Substitutions in a minibinder against 6-carboxy-5,6,7,8-tetrahydropterin synthase

The target was 6-carboxy-5,6,7,8-tetrahydropterin synthase from Phycisphaerae.

Target sequence: MDGPLSYTRNMFELEVSHRFSAAHAVTVGGVREELHGHDWRVTVTVRGPRLDEEDLLVDFHVVETSLKDVVAPFSGRTINGVPPFDRLHPTAERIAEHVATRLDPTIPEGCEIASVAVEEAPGCIARWLPAPK

Starting binder sequence: MTEEEVQAVLEREGAFREAAEFMRETPVRAEKEVLLETEEASFRLFYLKGGESRLVMVPMREHGSDEEKHFFFNLDPEGRVR

The two are predicted to dock like this:
Amino acid sequence: MDGPLSYTRNMFELEVSHRFSAAHAVTVGGVREELHGHDWRVTVTVRGPRLDEEDLLVDFHVVETSLKDVVAPFSGRTINGVPPFDRLHPTAERIAEHVATRLDPTIPEGCEIASVAVEEAPGCIARWLPAPK
Amino acid sequence: MTEEEVQAVLEREGAFREAAEFMRETPVRAEKEVLLETEEASFRLFYLKGGESRLVMVPMREHGSDEEKHFFFNLDPEGRVR
């Protein structure tokens, strides 16, 4: 009797995306760029091992509404004037971190945010990932 | 629609001149949303001024299309696309 039969428990993930237009200016290589507009795409991935009584990990609607609410202050705006980007540079990395921080309290226990991806332009994506446990 | 076609429509409608006038009347930082319906498309225009930058962001949807497209035009102080 050697090595019991192993059974790996699957994880479930859900993704929710939202797009919005906003402008920002950042400093690259010590040079402040002029305002640029982007069609931003933010994708939140939520994961967990258990489904509820209705076989759902989390309600897409809840996650989608929360994501829209977090980014609403940026939509149609210059991000640089909207806290915390009145103090931080509104880089894709910082926007991803901001979204993750603001969404975290809305995620049900037993689930976690696996990543937040911010696409600034096609193929230009910054991801926030939680620290390893 | 191509960026050139969108630019031509917005020039025809006087949108860039209107944006430049708005930006001249506002000293430092300004944002304004304008809804514009034309034969070709529905536009949501955002006039954004910050420092020396003058930007018009153009989410738009061609009539009969479910796809929203986004265009961006930087203006000089007279409203000419740079």

All structures and binding effects described here were computed, and none was measured.

In round 1, E31Q and S53W together were a large predicted loss for binding relative to the starting design, which served as the first reference. Glu31, in the binder's first strand, had formed a salt bridge with target Arg77 and a hydrogen bond to the backbone of target Thr78. Ser53, in its third strand, had rested against target Leu35 and hydrogen-bonded to that residue's backbone. The variant could not be placed reliably on the target. Glutamine lacks the charge for a salt bridge and tryptophan is far bulkier than serine, so either substitution could have been responsible. Neither was kept.

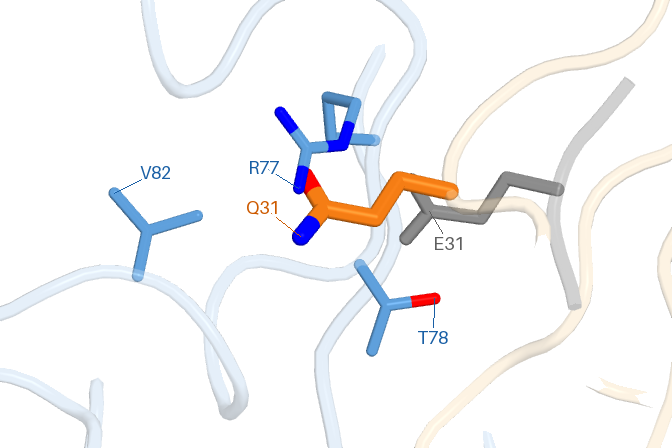
E31Q is overlaid on the earlier design's pose near target Arg77, Thr78 and Val82, with the old side chain in gray, the new one in orange and target residues in blue. Dashes in these pictures mark polar contacts in a single prediction; the description keeps to bonds found in a majority of the models.

With E52D in round 2, the binder was predicted to bind the target about as before. This binder loop position made no lasting contact with the target as either glutamate or aspartate. Shortening the side chain while keeping its charge apparently mattered little there, and the reference stayed as it was.

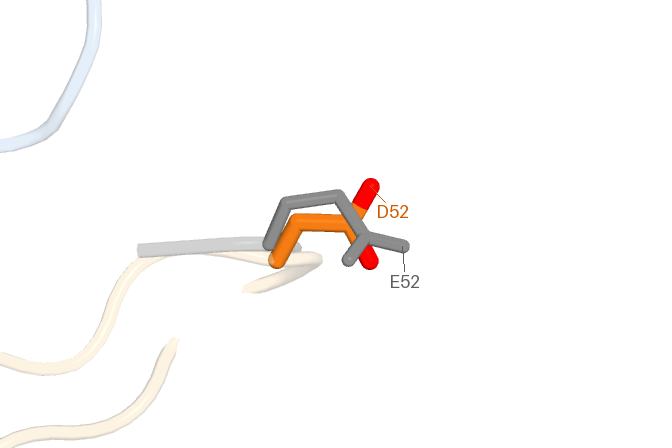
E52D is shown with no target residue near enough to be drawn.

Edited by F46Q and S53L in round 3, the binder was expected to bind much less strongly. Phe46, in the binder's second strand, had lain against target Gly76, where the absence of a side chain can let a ring approach the backbone. The variant had no dependable docked position. A polar glutamine may have covered the glycine poorly, and leucine at binder position 53 had no hydroxyl to offer the backbone of target Leu35. The two effects could not be separated, and both substitutions were dropped.

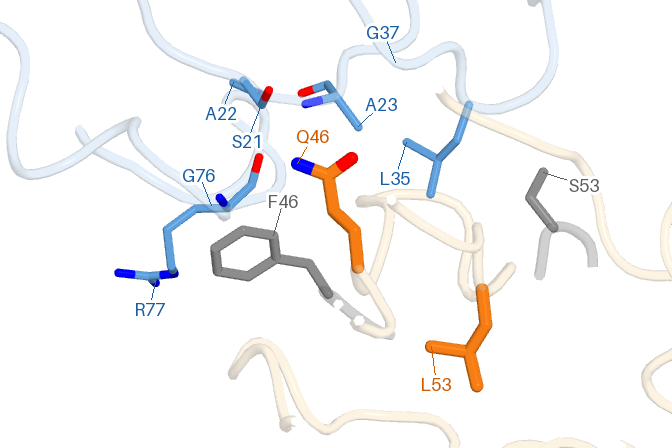
F46Q and S53L are overlaid on the earlier design's pose, among target residues including Ala22, Leu35, Gly76 and Arg77.

Carrying S53A alone in round 4, the binder formed a predicted interaction far weaker than that of the reference. Again, no reliable binding arrangement emerged. Alanine is serine without the hydroxyl, so crowding was an unlikely cause. The result suggested that binder position 53 needed a polar group able to bond to the backbone of target Leu35, and serine was retained.

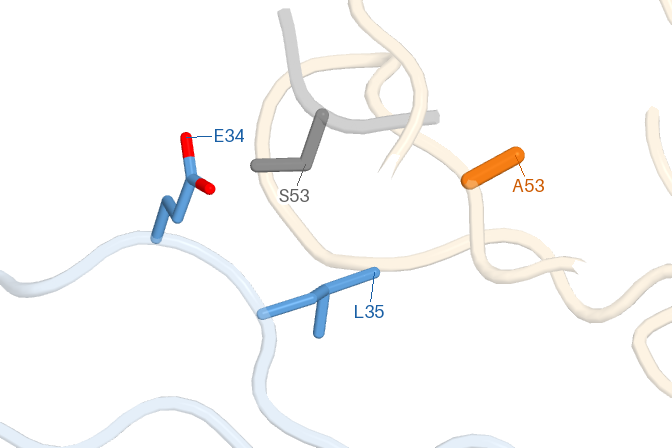
S53A is overlaid on the earlier design's pose beside target Glu34 and Leu35.

In round 5, N74Q was computed to be binding-neutral. Asn74, in the binder's fourth strand, had hydrogen-bonded to target Glu34, whereas the longer glutamine bonded to the backbone of target Leu35. Binder Leu55 also came into contact with target His36. The exchange appeared to be roughly even, and the substitution was not carried forward.

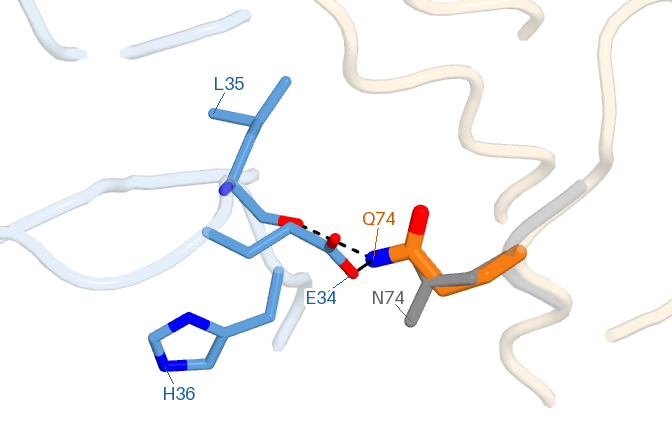
N74Q is shown with target Glu34, Leu35 and His36.

Once E39P was introduced in round 6, the modelled binder held the target much as before. Neither glutamate nor proline at this binder loop position engaged the target steadily. Proline restricts the backbone, but any stiffening of the loop brought no evident benefit, so the reference was unchanged.

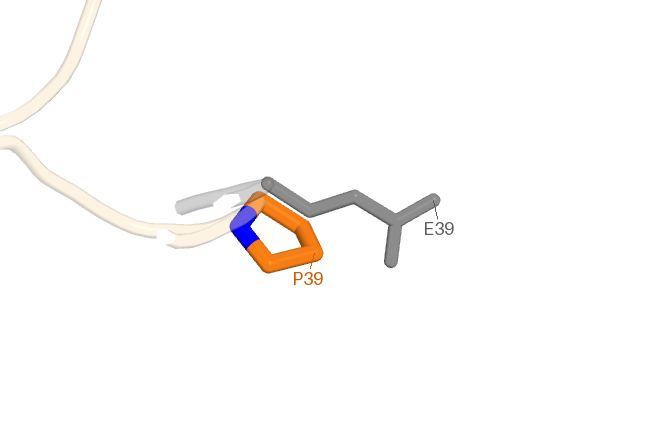
E39P is shown with no target residue within drawing range.

When edited by R82Y in round 7, the binder was predicted to bind about as strongly as the reference. Arg82, the binder's C-terminal residue, had formed a salt bridge with target Glu34. Tyrosine instead lay against the same glutamate and hydrogen-bonded to it, while binder Leu55 gained contact with target His36. These contacts may have made up for the lost charge pair. Arginine stayed.

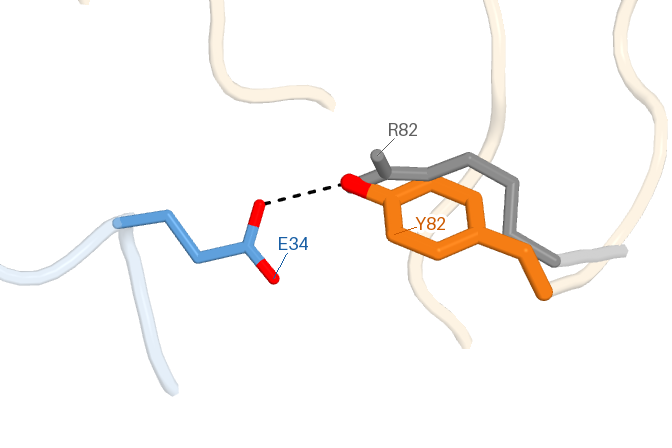
R82Y is shown beside target Glu34.

Carrying S53D in round 8, the binder formed a predicted interaction stronger than that of the reference. Binder Asp53 preserved both the contact with target Leu35 and the hydrogen bond to its backbone, and it also leaned against target Glu34. Binder Leu55 met target His36, although that contact had appeared in neutral rounds too.

The gain came even though aspartate put a negative charge close to that of target Glu34. A carboxylate is a good acceptor for a backbone NH, so a better hydrogen bond may have outweighed the repulsion, a reading that also fitted the large loss with alanine. The S53D variant became the reference.

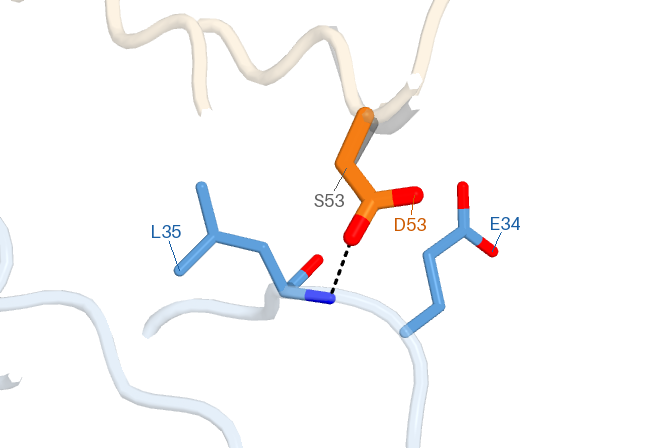
S53D is shown with target Glu34 and Leu35.

In round 9, N74Q, now alongside binder Asp53, was a predicted loss for binding. In this reference, binder Asn74 sat against target Glu34 and hydrogen-bonded both to it and to the backbone of target Leu35. Glutamine kept only the backbone bond. What had been an exchange of contacts in round 5 was here a net loss, which may explain the different outcome. Asparagine was retained.

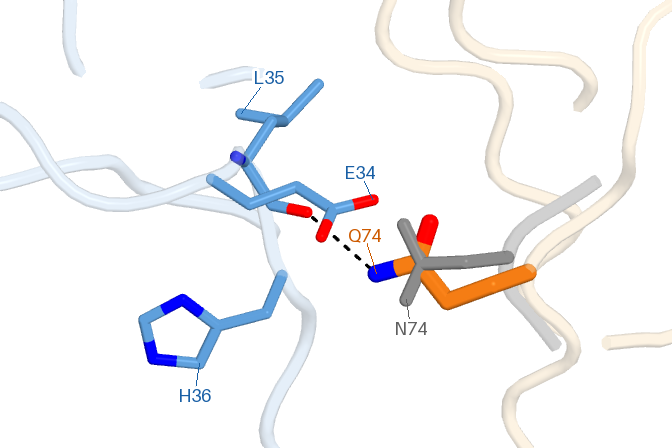
N74Q is shown near target Glu34, Leu35 and His36.

With E68W and F72L in round 10, the binder was predicted to bind far more loosely. Binder Glu68 lay in a loop with no persistent target contact, while Phe72, in the fourth strand, had covered target Gly37 and His38. The variant could not be docked with any confidence. Loss of the flat ring was a plausible cause, but the bulky tryptophan in the loop could not be ruled out. Both substitutions were discarded.

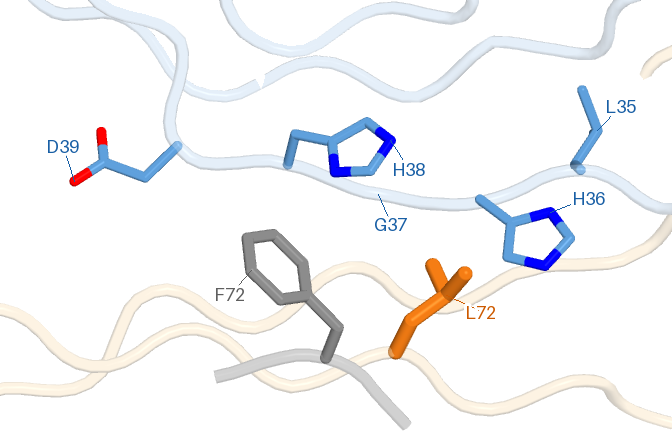
F72L is shown with the target stretch from Leu35 to Asp39.

Edited by R29S and P59Q in round 11, the binder was expected to bind more strongly. Arg29, in the binder's first strand, had only grazed target Thr78 and Asn80, and serine made no stable contact. In the third strand, Pro59 had just brushed target Ser21, whereas glutamine hydrogen-bonded to it. Binder His70 also gained a hydrogen bond to target Asp39.

The new polar contacts may have helped, as may removing a proline, which is generally ill suited to a strand. Neither substitution was tried alone, however, so the credit belonged to the pair. Both joined S53D in the new reference.

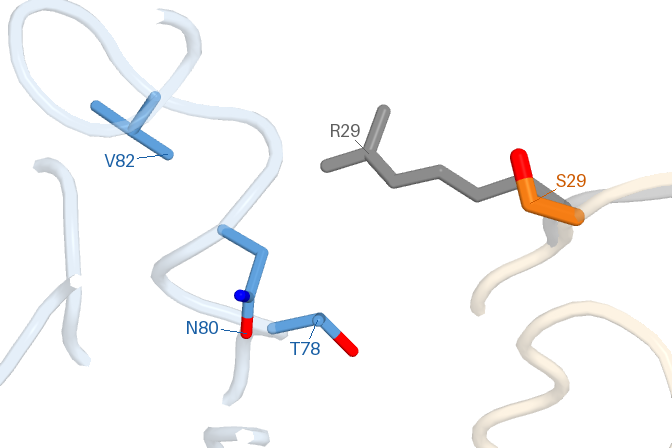
R29S is shown with target Thr78, Asn80 and Val82.

Carrying F72H in round 12, the binder formed a modelled interaction weaker than that of the reference. Binder Phe72 had spanned target Gly37, His38 and Asp39. Histidine still touched the first two and added a hydrogen bond to the Gly37 backbone, but no longer reached Asp39. The larger, nonpolar ring seemed to be worth more here than an extra hydrogen bond, in keeping with the less clear-cut evidence of round 10. Phenylalanine stayed.

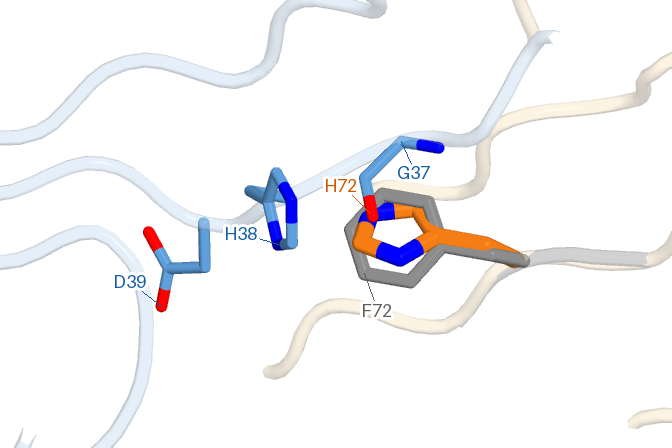
F72H is shown with target Gly37, His38 and Asp39.

In round 13, A15M was neutral for predicted binding. The position lay in the binder's second helix, and neither side chain held a contact with the target. The hydrogen bond between binder His70 and target Asp39 disappeared without evident cost, which suggested that it contributed little by itself. The substitution was not kept.

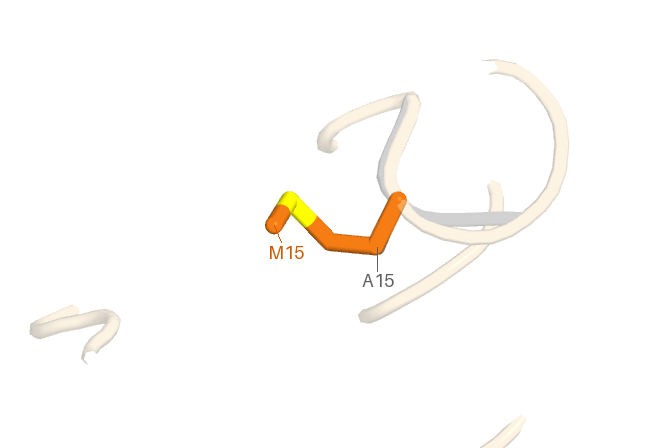
A15M is shown with no target residue close enough to appear.

Once G50L was introduced in round 14, the binder was predicted to bind the target more tightly. Gly50, in the binder's second strand, had scarcely reached target Leu35. Leucine settled against both Leu35 and Asn80 of the target, probably filling space that glycine had left empty and burying nonpolar surface. This variant became the reference.

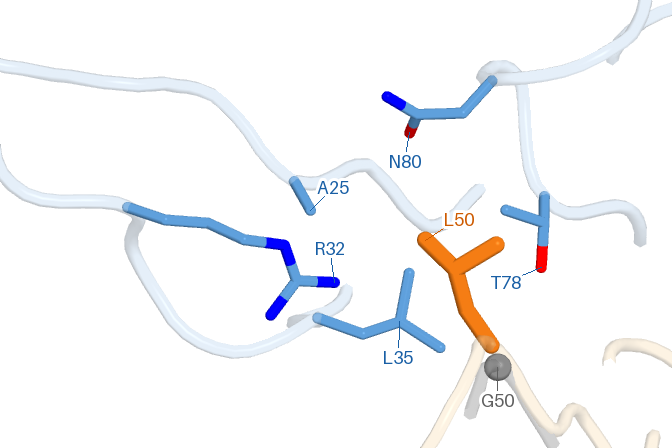
G50L is shown with target Ala25, Arg32, Leu35, Thr78 and Asn80.

Edited by the reversion D53S in round 15, the binder was expected to bind less strongly. In the reference, binder Asp53 by now also formed a salt bridge with target Arg32. Serine kept the contacts with target Glu34 and Leu35, including the backbone hydrogen bond, and removed the close approach of like charges, but it gave up the salt bridge. Binder Leu55 also lost contact with target His36, and binder Asn74 lost its bond to target Glu34. Aspartate thus appeared to supply a useful charge and to support neighbouring contacts, and it was retained.

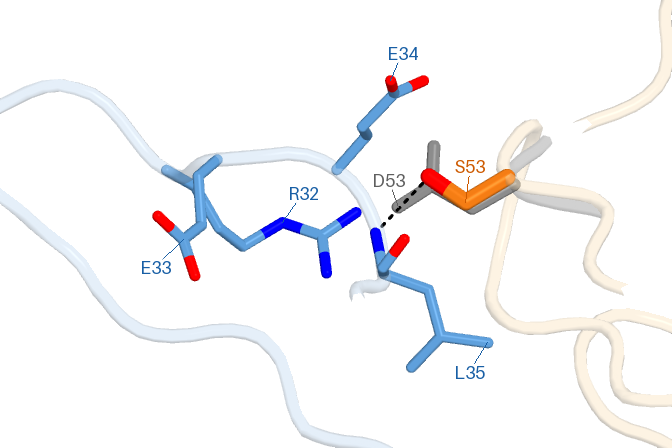
D53S is shown with target Arg32, Glu33, Glu34 and Leu35.

Carrying N74Q in round 16, the binder formed a predicted interaction that roughly matched that of the reference. Glutamine again kept the hydrogen bond to the backbone of target Leu35 and lost the one to target Glu34. Unlike in round 9, binder Asn74 had no additional packing against Glu34 to lose, though the contacts did not fully explain the difference in outcome. The reference was left unchanged.

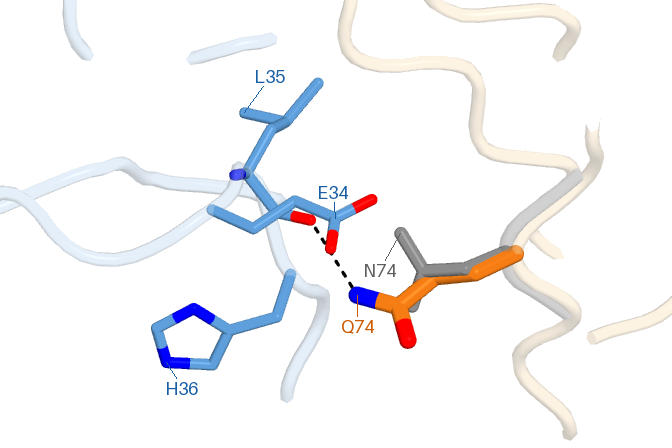
N74Q is shown alongside target Glu34, Leu35 and His36.

The best design overall was the one from round 14, which carried R29S, G50L, S53D and P59Q. It was predicted to bind far better than the starting design, and its interface was modelled with moderate confidence. The hydrogen bond from binder Gln59 to target Ser21, seen in round 11, was not among its steady contacts.

Final binder sequence: MTEEEVQAVLEREGAFREAAEFMRETPVSAEKEVLLETEEASFRLFYLKLGEDRLVMVQMREHGSDEEKHFFFNLDPEGRVR

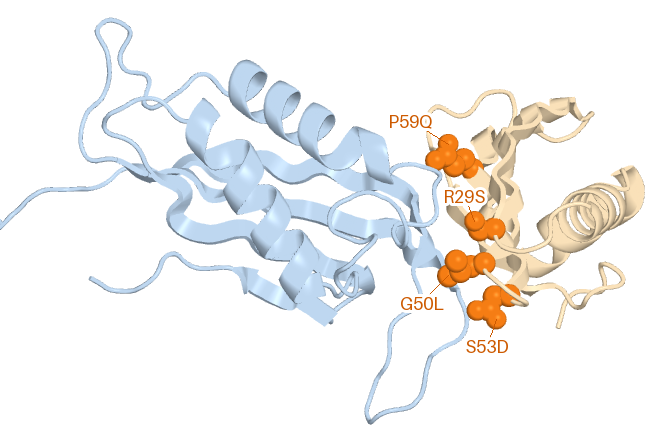
The whole final complex is shown with the target in pale blue, the binder in pale orange and the side chains that differ from the start as orange spheres.

Taken together, the predictions favored a binder whose strands met the target around Arg32 to Asp39, Ser21 to Ala23 and Gly76 to Asn80. Binder position 53 called for a small polar side chain that could bond to the backbone of target Leu35, preferably aspartate, which could also pair with target Arg32. Position 50 did better with leucine than with glycine against target Leu35 and Asn80, and position 72 did best with phenylalanine over target Gly37 and His38. Near target Glu34, asparagine at binder position 74 matched or beat glutamine, while position 82 accepted arginine or tyrosine. Binder Ser29 and Gln59 were favored as a pair.

The rest of the modelled interface was not probed by single substitutions. It placed binder Glu31 and Leu48 at target Arg77, binder Phe46 on target Gly76, binder Leu55 against target Leu35 and His36, binder Met57 across target Ser21 to Ala23 and Gly76, and binder His70 between target Ser21 and Asp39. The predictions argued against alanine at binder position 53, histidine at position 72, and the pairs E31Q with S53W, F46Q with S53L, and E68W with F72L. Single substitutions away from the interface, at binder positions 15, 39 and 52, offered no predicted gain.